Researcher: The starting design is an antibody Fv against the alpha subunit of phenylalanyl-tRNA synthetase from Sulfolobaceae, possibly just one domain of it.

Target: MDRLLEPEIQILLNLSKGKKKRVEIARECNIPYTTLIYLIPKLEAEGLVKEVREGKKIYVELTEKGREKVNEIRSRLLKELGVSQ

Starting heavy and light chains: VH: DVQLQESGPGLVKPSQSLSLTCSVTGYSSKRKYVVNWIRQFPGNKLEWMGYIISNEYIVYNPSLKNRVSITRDTSKNQFFLKLNSVTAEDTARYYCTRPADDDAYWGQGTLVTVSA VL: DIVMTQSQKFMSTSVGDRVSITCKASQNYRIDVAWYQQKPGQSPKLLIYSSDFLATGVPDRFTGSGSGTDFTLTINNMKSEDLADYFCQQHSYESMTFGAGTKLELK

Here is the predicted structure of the unmutated complex.
């Protein structure tokens, strides 16, 4: 089920719940960490996420563009599931 | 298991280009494709040259000053490295690598010697 | 670019020892640190990722630690098969760089 989504989409949806460390994203999305560390820079280059340092910890969070993308993704998923009301 | 094998000419003359192929077998269905090119000089120093993610998102080591290009052939699961204007200082063992399953796979590497 | 410095090129040790190999990053911002082992005639092998997680199949006598700019790979109860070169590596958004390596030798 969750394997029907591209890993980048899974990451973006996961981050809609709040900012997280890279290892937490990997665990919650079931993406190997050694792959995730390539995908986060790609999403940042696309302007969808950013990494921020808070004290000793580094978090990934959605940008405004990232939140808009998540909204578009959710709307498409609801439509594809045939929600006809 | 994923296996990678580098291939190409072992000897290249200065000022020419070197071209290498990475052939990937043993594919895992769980993952996004990432392939790095990394070289190891005499004396064991390692240098990352660049990587490609399967949607042709490419990042190069800026120190290679546009001499490097990385491409792929999806029909054969092959990835290519081209390095232009080589000198003797480009003599190295060239590896392709990819991440998988909280690990990283490395090919055996191919030695490229740049000599007149 | 972020420079990764392994200040000791060679370290002498004995079987059974605890060995610590250090690596210092030129910056602390937005880096992800890994450790690689390379035996003669072999390709590098990932040991540690994200500073302190063991890669698949790596014995638990290997541990990684570090914060800020200072990172350490520790081998507890060193074995003869652990004689190798060890490299730290950083992955940031703009680059990957390796330390120059530390060669572990018998006394």
């Amino acid at each position: 089920m969750d394997r029907l989504l591209e890993p980048e989409i899974q990451i973006l949806l996961n981050l809609s719940k709040g900012k997280k460390k890279r290892v937490e994203i990997a665990r919650e999305c079931n993406i190997p960490y050694t792959t995730l560390i390539y995908l986060i820079p790609k999403l940042e280059a696309e302007g969808l996420v950013k990494e921020v340092r808070e004290g000793k910890k580094i978090y990934v969070e959605l940008t405004e563009k990232g939140r808009e993308k998540v909204n578009e993704i959710r709307s498409r998923l609801l439509k594809e599931l045939g929600v006809s009301q | 298991d994923v296996q990678l094998q580098e291939s190409g000419p072992g000897l290249v003359k200065p000022s020419q280009s070197l071209s290498l192929t990475c052939s990937v077998t043993g594919y895992s269905s769980k993952r996004k494709y990432v392939v790095n090119w990394i070289r190891q000089f005499p004396g064991n120093k390692l240098e990352w040259m660049g990587y490609i993610i399967s949607n042709e998102y490419i990042v190069y080591n800026p120190s290679l000053k546009n001499r490097v290009s990385i491409t792929r052939d999806t029909s054969k699961n092959q990835f290519f490295l081209k390095l232009n204007s080589v000198t003797a200082e480009d003599t190295a063992r060239y590896y392709c690598t990819r991440p998988a399953d909280d690990d990283a796979y490395w090919g055996q590497g191919t030695l490229v010697t740049v000599s007149a | 670019d972020i420079v990764m410095t392994q200040s000791q090129k060679f370290m002498s040790t004995s079987v059974g020892d605890r060995v610590s190999i250090t690596c210092k990053a030129s910056q602390n911002y937005r880096i992800d640190v890994a450790w690689y082992q390379q035996k003669p005639g072999q390709s590098p092998k990932l040991l540690i990722y994200s500073s302190d997680f063991l890669a698949t199949g790596v014995p638990d006598r290997f541990t990684g630690s570090g914060s800020g700019t200072d990172f350490t790979l520790t081998i507890n109860n060193m074995k003869s098969e652990d004689l190798a070169d060890y490299f730290c590596q950083q992955h940031s958004y703009e680059s990957m760089t390796f330390g120059a390596g530390t060669k572990l030798e018998l006394k």

How does it sit?

Modeller: Every structure and outcome here is a computed prediction, and none comes from an experiment. Numbering runs sequentially along each chain.

The Fv centres on a target helix carrying Y33 and Y38. Target Y38 is surrounded by heavy V34, N36, Y51, I53 and P99 and light H91 and M96, with heavy N36 supplying a hydrogen bond. Target Y33 lies against light D32, Y49 and S50. At the edges, heavy K32 forms a salt bridge with target E6, and light R30 with target E44. This design is the first template, and any mutant that scores above the template replaces it.

Researcher: What happens with heavy Y57F, light D32N and light Y49M together?

Modeller: Computed binding goes down sharply, and no reliable pose emerges. In the template, heavy Y57 rests on target K42, while light D32 and Y49 hold target Y33. Removing a charge and a ring beside that tyrosine may be costly, but the swaps can't be judged separately.

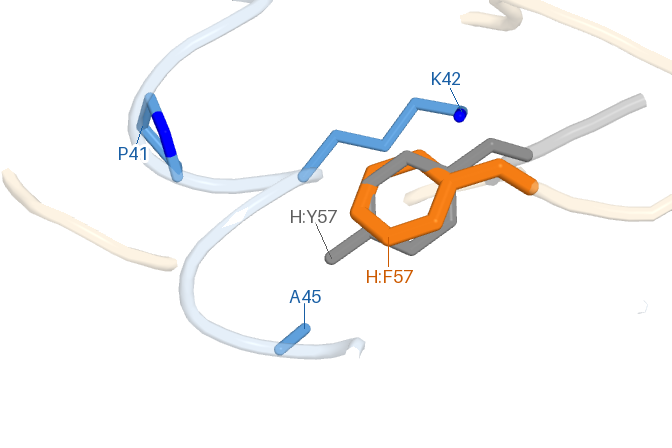
Heavy Y57F near target P41, K42 and A45, with the old side chain gray, the new one orange and target residues blue. In every panel, a dashed line is a polar contact in that particular model; only those that persist from model to model count as bonds in the text.

Researcher: And heavy S29Q and P99W with light H91V?

Modeller: A large predicted loss, with no trustworthy placement. Heavy S29 has no stable contact, but heavy P99 and light H91 both line the site for target Y38. Tryptophan may crowd it, and valine may leave a gap.

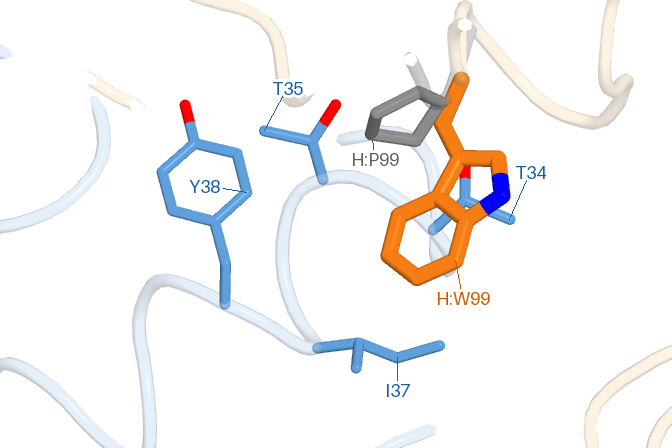
Heavy P99W with target T34, T35, I37 and Y38.

Researcher: What about heavy A104M, in CDR-H3?

Modeller: Predicted binding is improved. Alanine makes no steady contact, whereas methionine just reaches target Y38, and heavy K32 now also packs against target E8. The long, flexible, nonpolar side chain plausibly helps enclose the tyrosine. This mutant becomes the template.

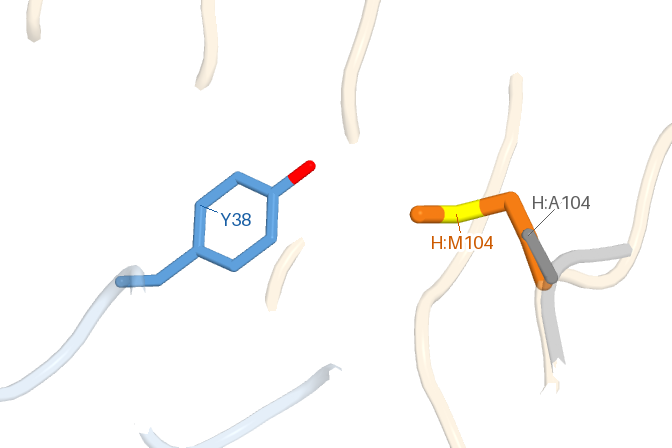
Heavy A104M beside target Y38.

Researcher: How do heavy Y51L, heavy Y57E and light M96F fare?

Modeller: That mutant scores far below the template and can't be placed with confidence. Heavy Y51 and light M96 normally flank target Y38, and heavy Y57 covers target K42 and A45. Reshaping both flanks may spoil the fit, though no single swap can be blamed.

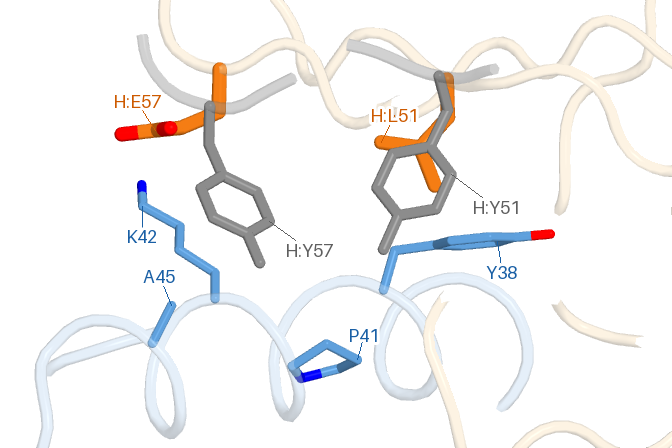
Heavy Y57E and Y51L with target Y38, P41, K42 and A45.

Researcher: What does light S50I do in CDR-L2?

Modeller: It underperforms badly in silico. Isoleucine packs against target Y33 as serine does, and light D32 even gains a salt bridge to target R22. The contacts don't explain the drop, though a branched side chain may fit poorly so close to the ring.

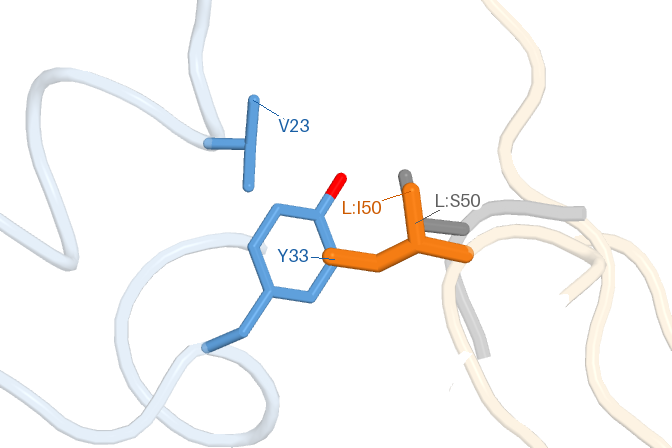
Light S50I next to target V23 and Y33.

Researcher: And heavy D102Y, in CDR-H3?

Modeller: Predicted binding is essentially unchanged, so the template stays. Tyrosine keeps the aspartate's packing on target P32 but gives up its hydrogen bond to the backbone of target Y33. Heavy K32 also loses its salt bridge to target E6. Either those bonds matter little or the ring compensates.

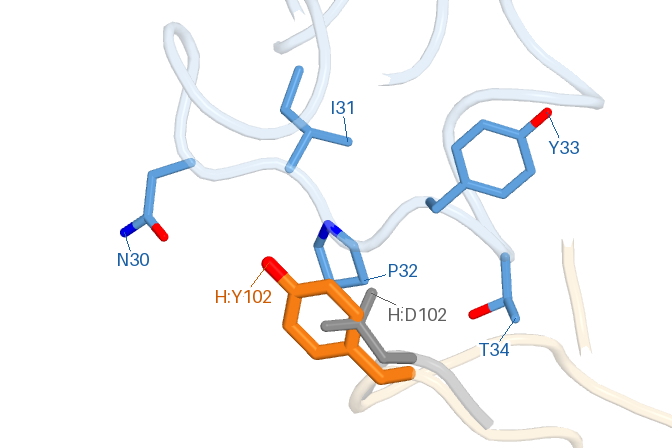
Heavy D102Y with target N30, I31, P32, Y33 and T34.

Researcher: What about its neighbour, with heavy D101T?

Modeller: Computed binding goes down. Aspartate only grazes target P32, and threonine grazes target P32 and T34. Heavy A100 gains a backbone hydrogen bond to target T34, while heavy D102 loses its bond to target Y33. That bond seemed dispensable in the previous mutant, so the cause is unclear.

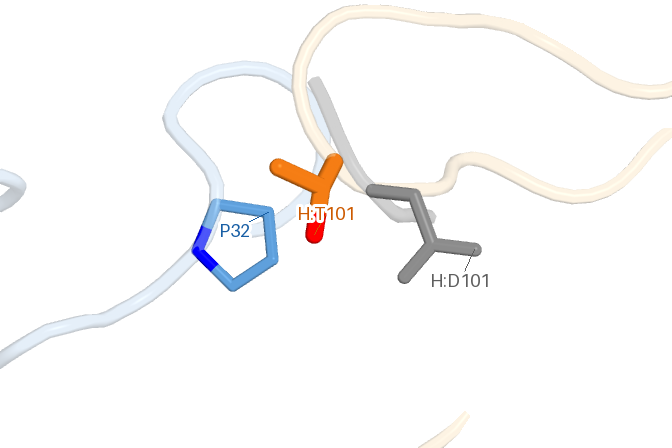
Heavy D101T near target P32.

Researcher: Suppose heavy Y57R, P99A and D103H come together.

Modeller: Predicted binding is greatly reduced, and the pose is uncertain. In the template, heavy P99 packs on target T34, T35 and Y38, and it and heavy D103 make backbone hydrogen bonds to those threonines. Losing the rigid proline could loosen CDR-H3, and arginine could repel target K42, but neither effect is isolated.

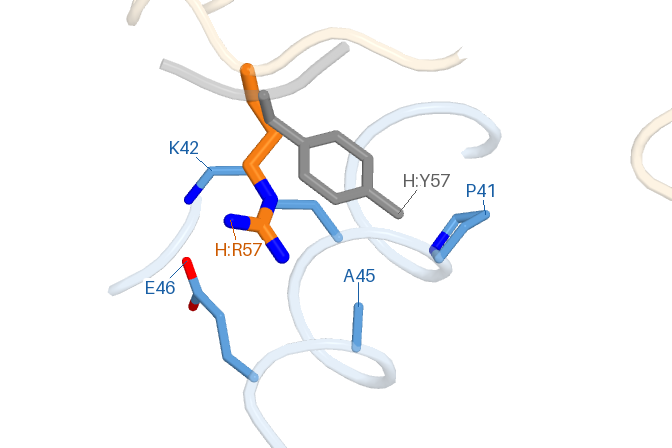
Heavy Y57R, laid onto the template's pose, with target P41, K42, A45 and E46.

Researcher: How about light N28S, S50R and Y93T?

Modeller: The combination scores below the template. Light 28 has no steady contact either way. Light R50 keeps the contact with target Y33 and extends to target V23, while light T93 only brushes target P41 and E44, which the tyrosine covers. Thinner packing in CDR-L3 or extra bulk in CDR-L2 could be responsible.

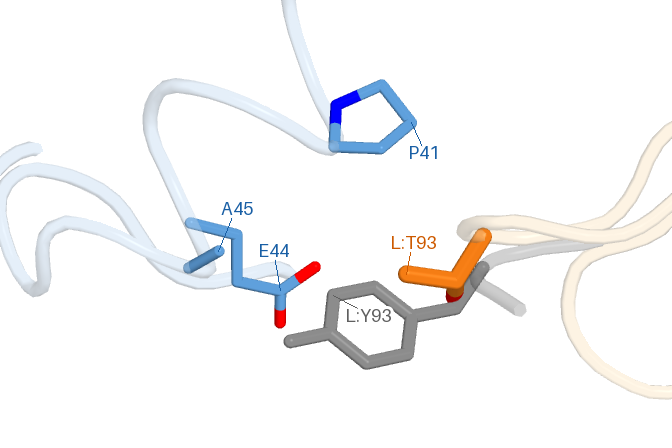
Light Y93T with target P41, E44 and A45.

Researcher: And light N28Y alone, in CDR-L1?

Modeller: It scores about level with the template and isn't carried forward. Tyrosine reaches target R53, where asparagine has no lasting partner. Aromatic rings can stack well on arginine, but this peripheral contact apparently adds little.

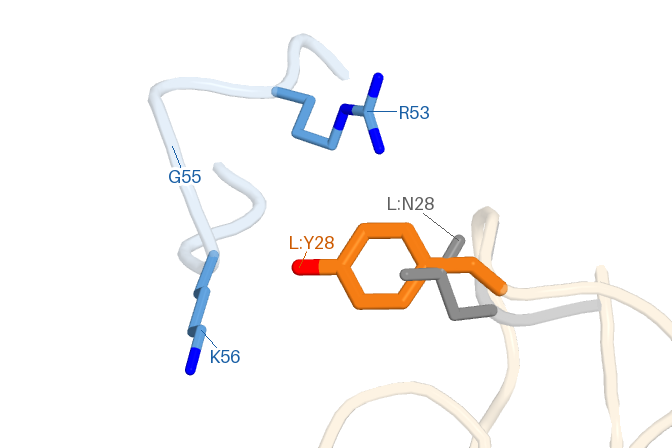
Light N28Y near target R53, G55 and K56.

Researcher: What comes of heavy D101L?

Modeller: A predicted loss. Leucine skims target P32 just as aspartate does, so the contacts offer no explanation. With threonine also scoring lower, I'd infer that the aspartate contributes through its charge or the shape of CDR-H3.

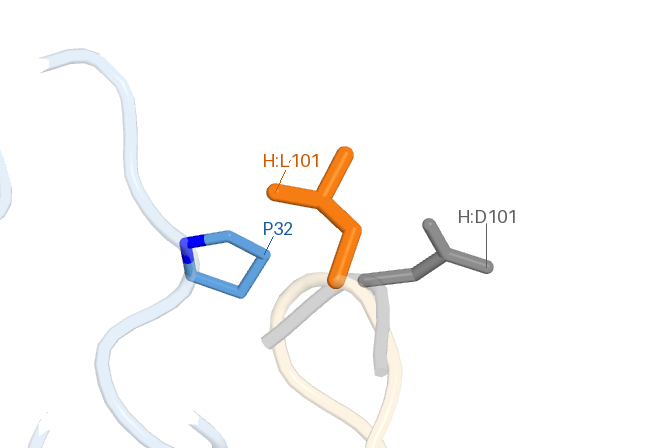
Heavy D101L beside target P32.

Researcher: What about heavy I53L with light Y29V and D32E?

Modeller: This mutant underperforms in silico, and the pose shifts. Heavy L53 keeps target K42 but trades target Y38 and L39 for L5. Light V29 loses a faint touch on target R53. Light E32 leaves target Y33 and I37 for a salt bridge with target R22, and lands near the like-charged target E51. Heavy K32 loses its salt bridges to target E6 and E8, and new contacts with target R3, P7 and T35 seem not to compensate. Which swap moves the pose is unresolved.

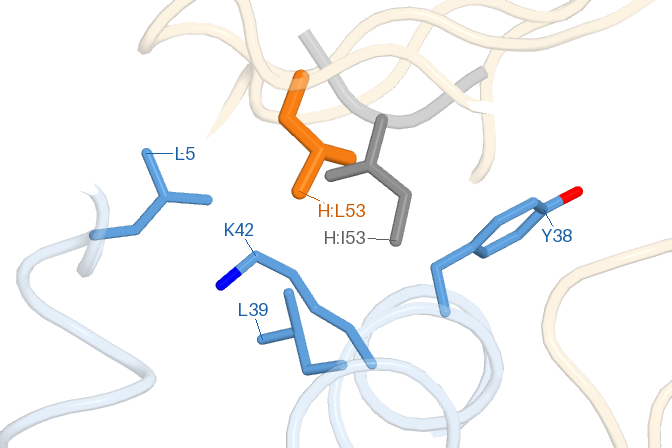
Heavy I53L with target L5, Y38, L39 and K42.

Researcher: And light S50R by itself?

Modeller: Predicted binding is reduced. Arginine adds target V23 to the contact with target Y33, and light D32 pairs with target R22, but heavy I53 slips off target L39. Both isoleucine and arginine score below serine, which suggests that this spot suits a small side chain.

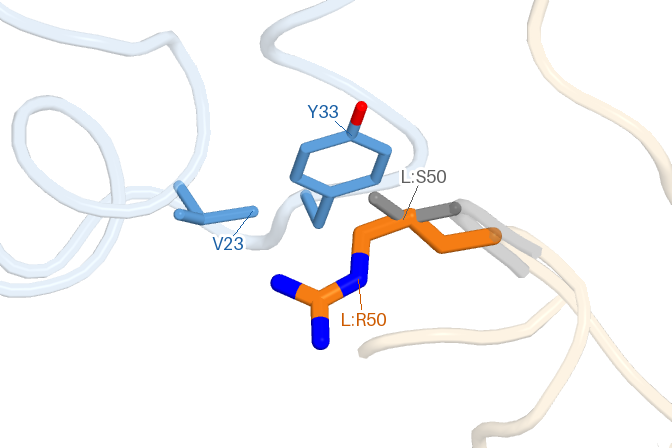
Light S50R against target V23 and Y33.

Researcher: What does the framework swap light Y49L do?

Modeller: Computed binding goes down steeply. Leucine still touches target Y33 and T34, but light D32 no longer packs on target Y33. The broad aromatic face of light Y49 probably holds the target's ring in position in a way leucine can't.

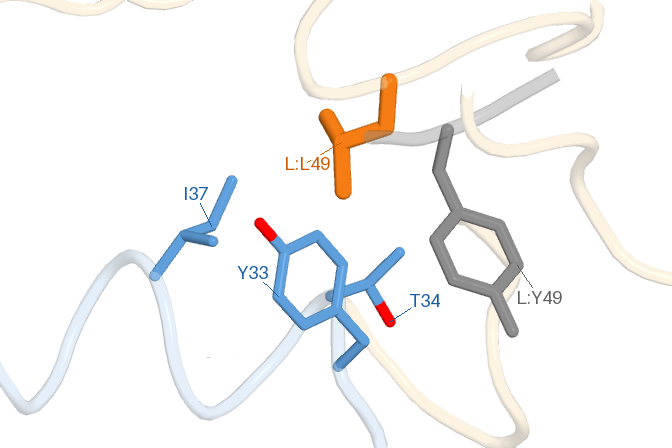
Light Y49L with target Y33, T34 and I37.

Researcher: How does heavy I53E, in CDR-H2, compare?

Modeller: It scores far below the template, with no dependable pose. Isoleucine sits against target Y38, L39 and K42. Glutamate could in principle pair with that lysine, but burying a charge against the tyrosine and leucine probably costs much more.

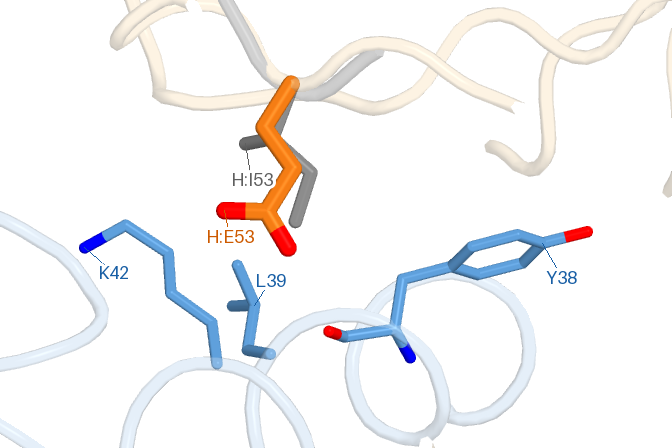
Heavy I53E, laid onto the template's pose, with target Y38, L39 and K42.

Researcher: And heavy D103N?

Modeller: Predicted binding is about the same, and the template stands. The backbone hydrogen bond to target T34 survives. Asparagine is close to aspartate in shape, so the charge here appears to matter little.

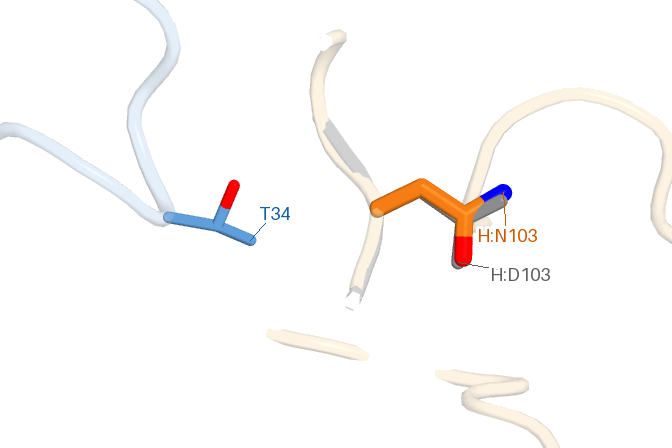
Heavy D103N beside target T34.

Researcher: What happens with heavy K32Y and N55S plus light D32E?

Modeller: A predicted gain. In CDR-H1, heavy Y32 gives up the lysine's salt bridges to target E6 and E8, but still packs on target P7 and E8, hydrogen-bonds to E8 and reaches target L39. Heavy S55 lightly touches target E8 and K42, where asparagine has no steady contact. Light E32, longer than aspartate, bridges to target R22 and this time keeps its hold on target Y33 and I37.

Meanwhile, heavy Y57 loses target A45 and light Y93 loses target P41. The added reach may outweigh those losses, but no swap earns the credit alone. All three go into the template.

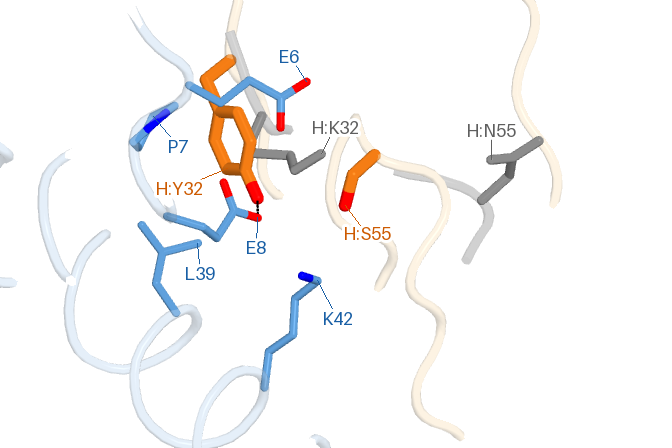
Heavy K32Y and N55S with target E6, P7, E8, L39 and K42.

Researcher: And heavy Y57F on that template?

Modeller: Computed binding goes down. Phenylalanine keeps target K42 and adds target P41 and A45, and light Y93 regains target P41, so the contacts don't account for it. The tyrosine's hydroxyl may simply suit this charged edge better.

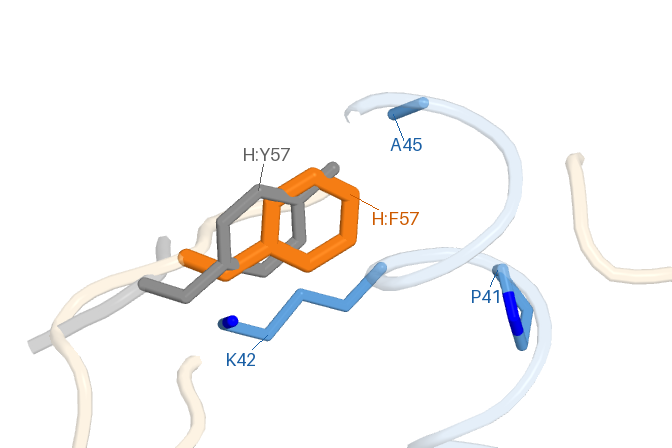
Heavy Y57F alongside target P41, K42 and A45.

Researcher: Which design is best overall?

Modeller: The one carrying heavy K32Y, N55S and A104M with light D32E. It far outperforms the start in silico, although its predicted interface is only moderately confident.

Final heavy and light chains: VH: DVQLQESGPGLVKPSQSLSLTCSVTGYSSKRYYVVNWIRQFPGNKLEWMGYIISSEYIVYNPSLKNRVSITRDTSKNQFFLKLNSVTAEDTARYYCTRPADDDMYWGQGTLVTVSA VL: DIVMTQSQKFMSTSVGDRVSITCKASQNYRIEVAWYQQKPGQSPKLLIYSSDFLATGVPDRFTGSGSGTDFTLTINNMKSEDLADYFCQQHSYESMTFGAGTKLELK

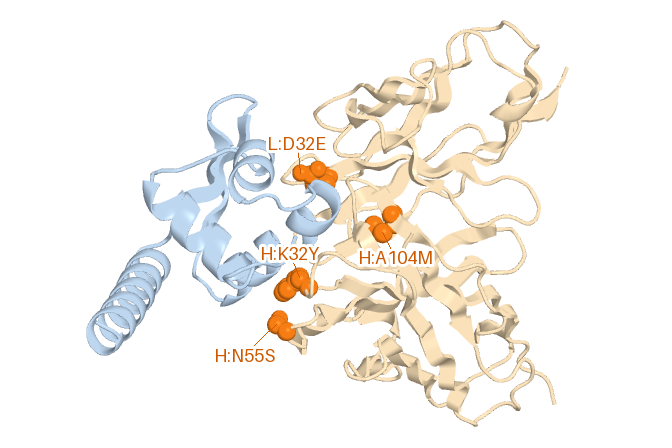
The final complex, with the target pale blue, the binder pale orange and side chains that differ from the start as orange spheres.

Researcher: So what does this target want from a binder?

Modeller: The predictions favor a close fit around its two helix tyrosines. For target Y38, they favor a largely nonpolar enclosure of heavy V34, Y51, I53, P99 and M104 and light H91 and M96, with heavy N36 as a hydrogen-bond partner. Within that set, the clearest support is for methionine at heavy 104 and against an acid at heavy 53. For target Y33, they favor an aromatic ring at light 49, a small residue at light 50 and, less certainly, an acid at light 32 that can also reach target R22.

Around that core, they favor tyrosine at heavy 57 and aspartate at heavy 101. Tyrosine at heavy 32 and serine at heavy 55 are supported only together with light E32. Heavy 102, heavy 103 and light 28 tolerate the swaps tried, without a predicted gain.

Avoid bulk at light 50, loss of the ring at light 49, a buried charge at heavy 53, and reshaping several core positions at once. Extra contacts alone are a poor guide, since several mutants gain them and still score below the template.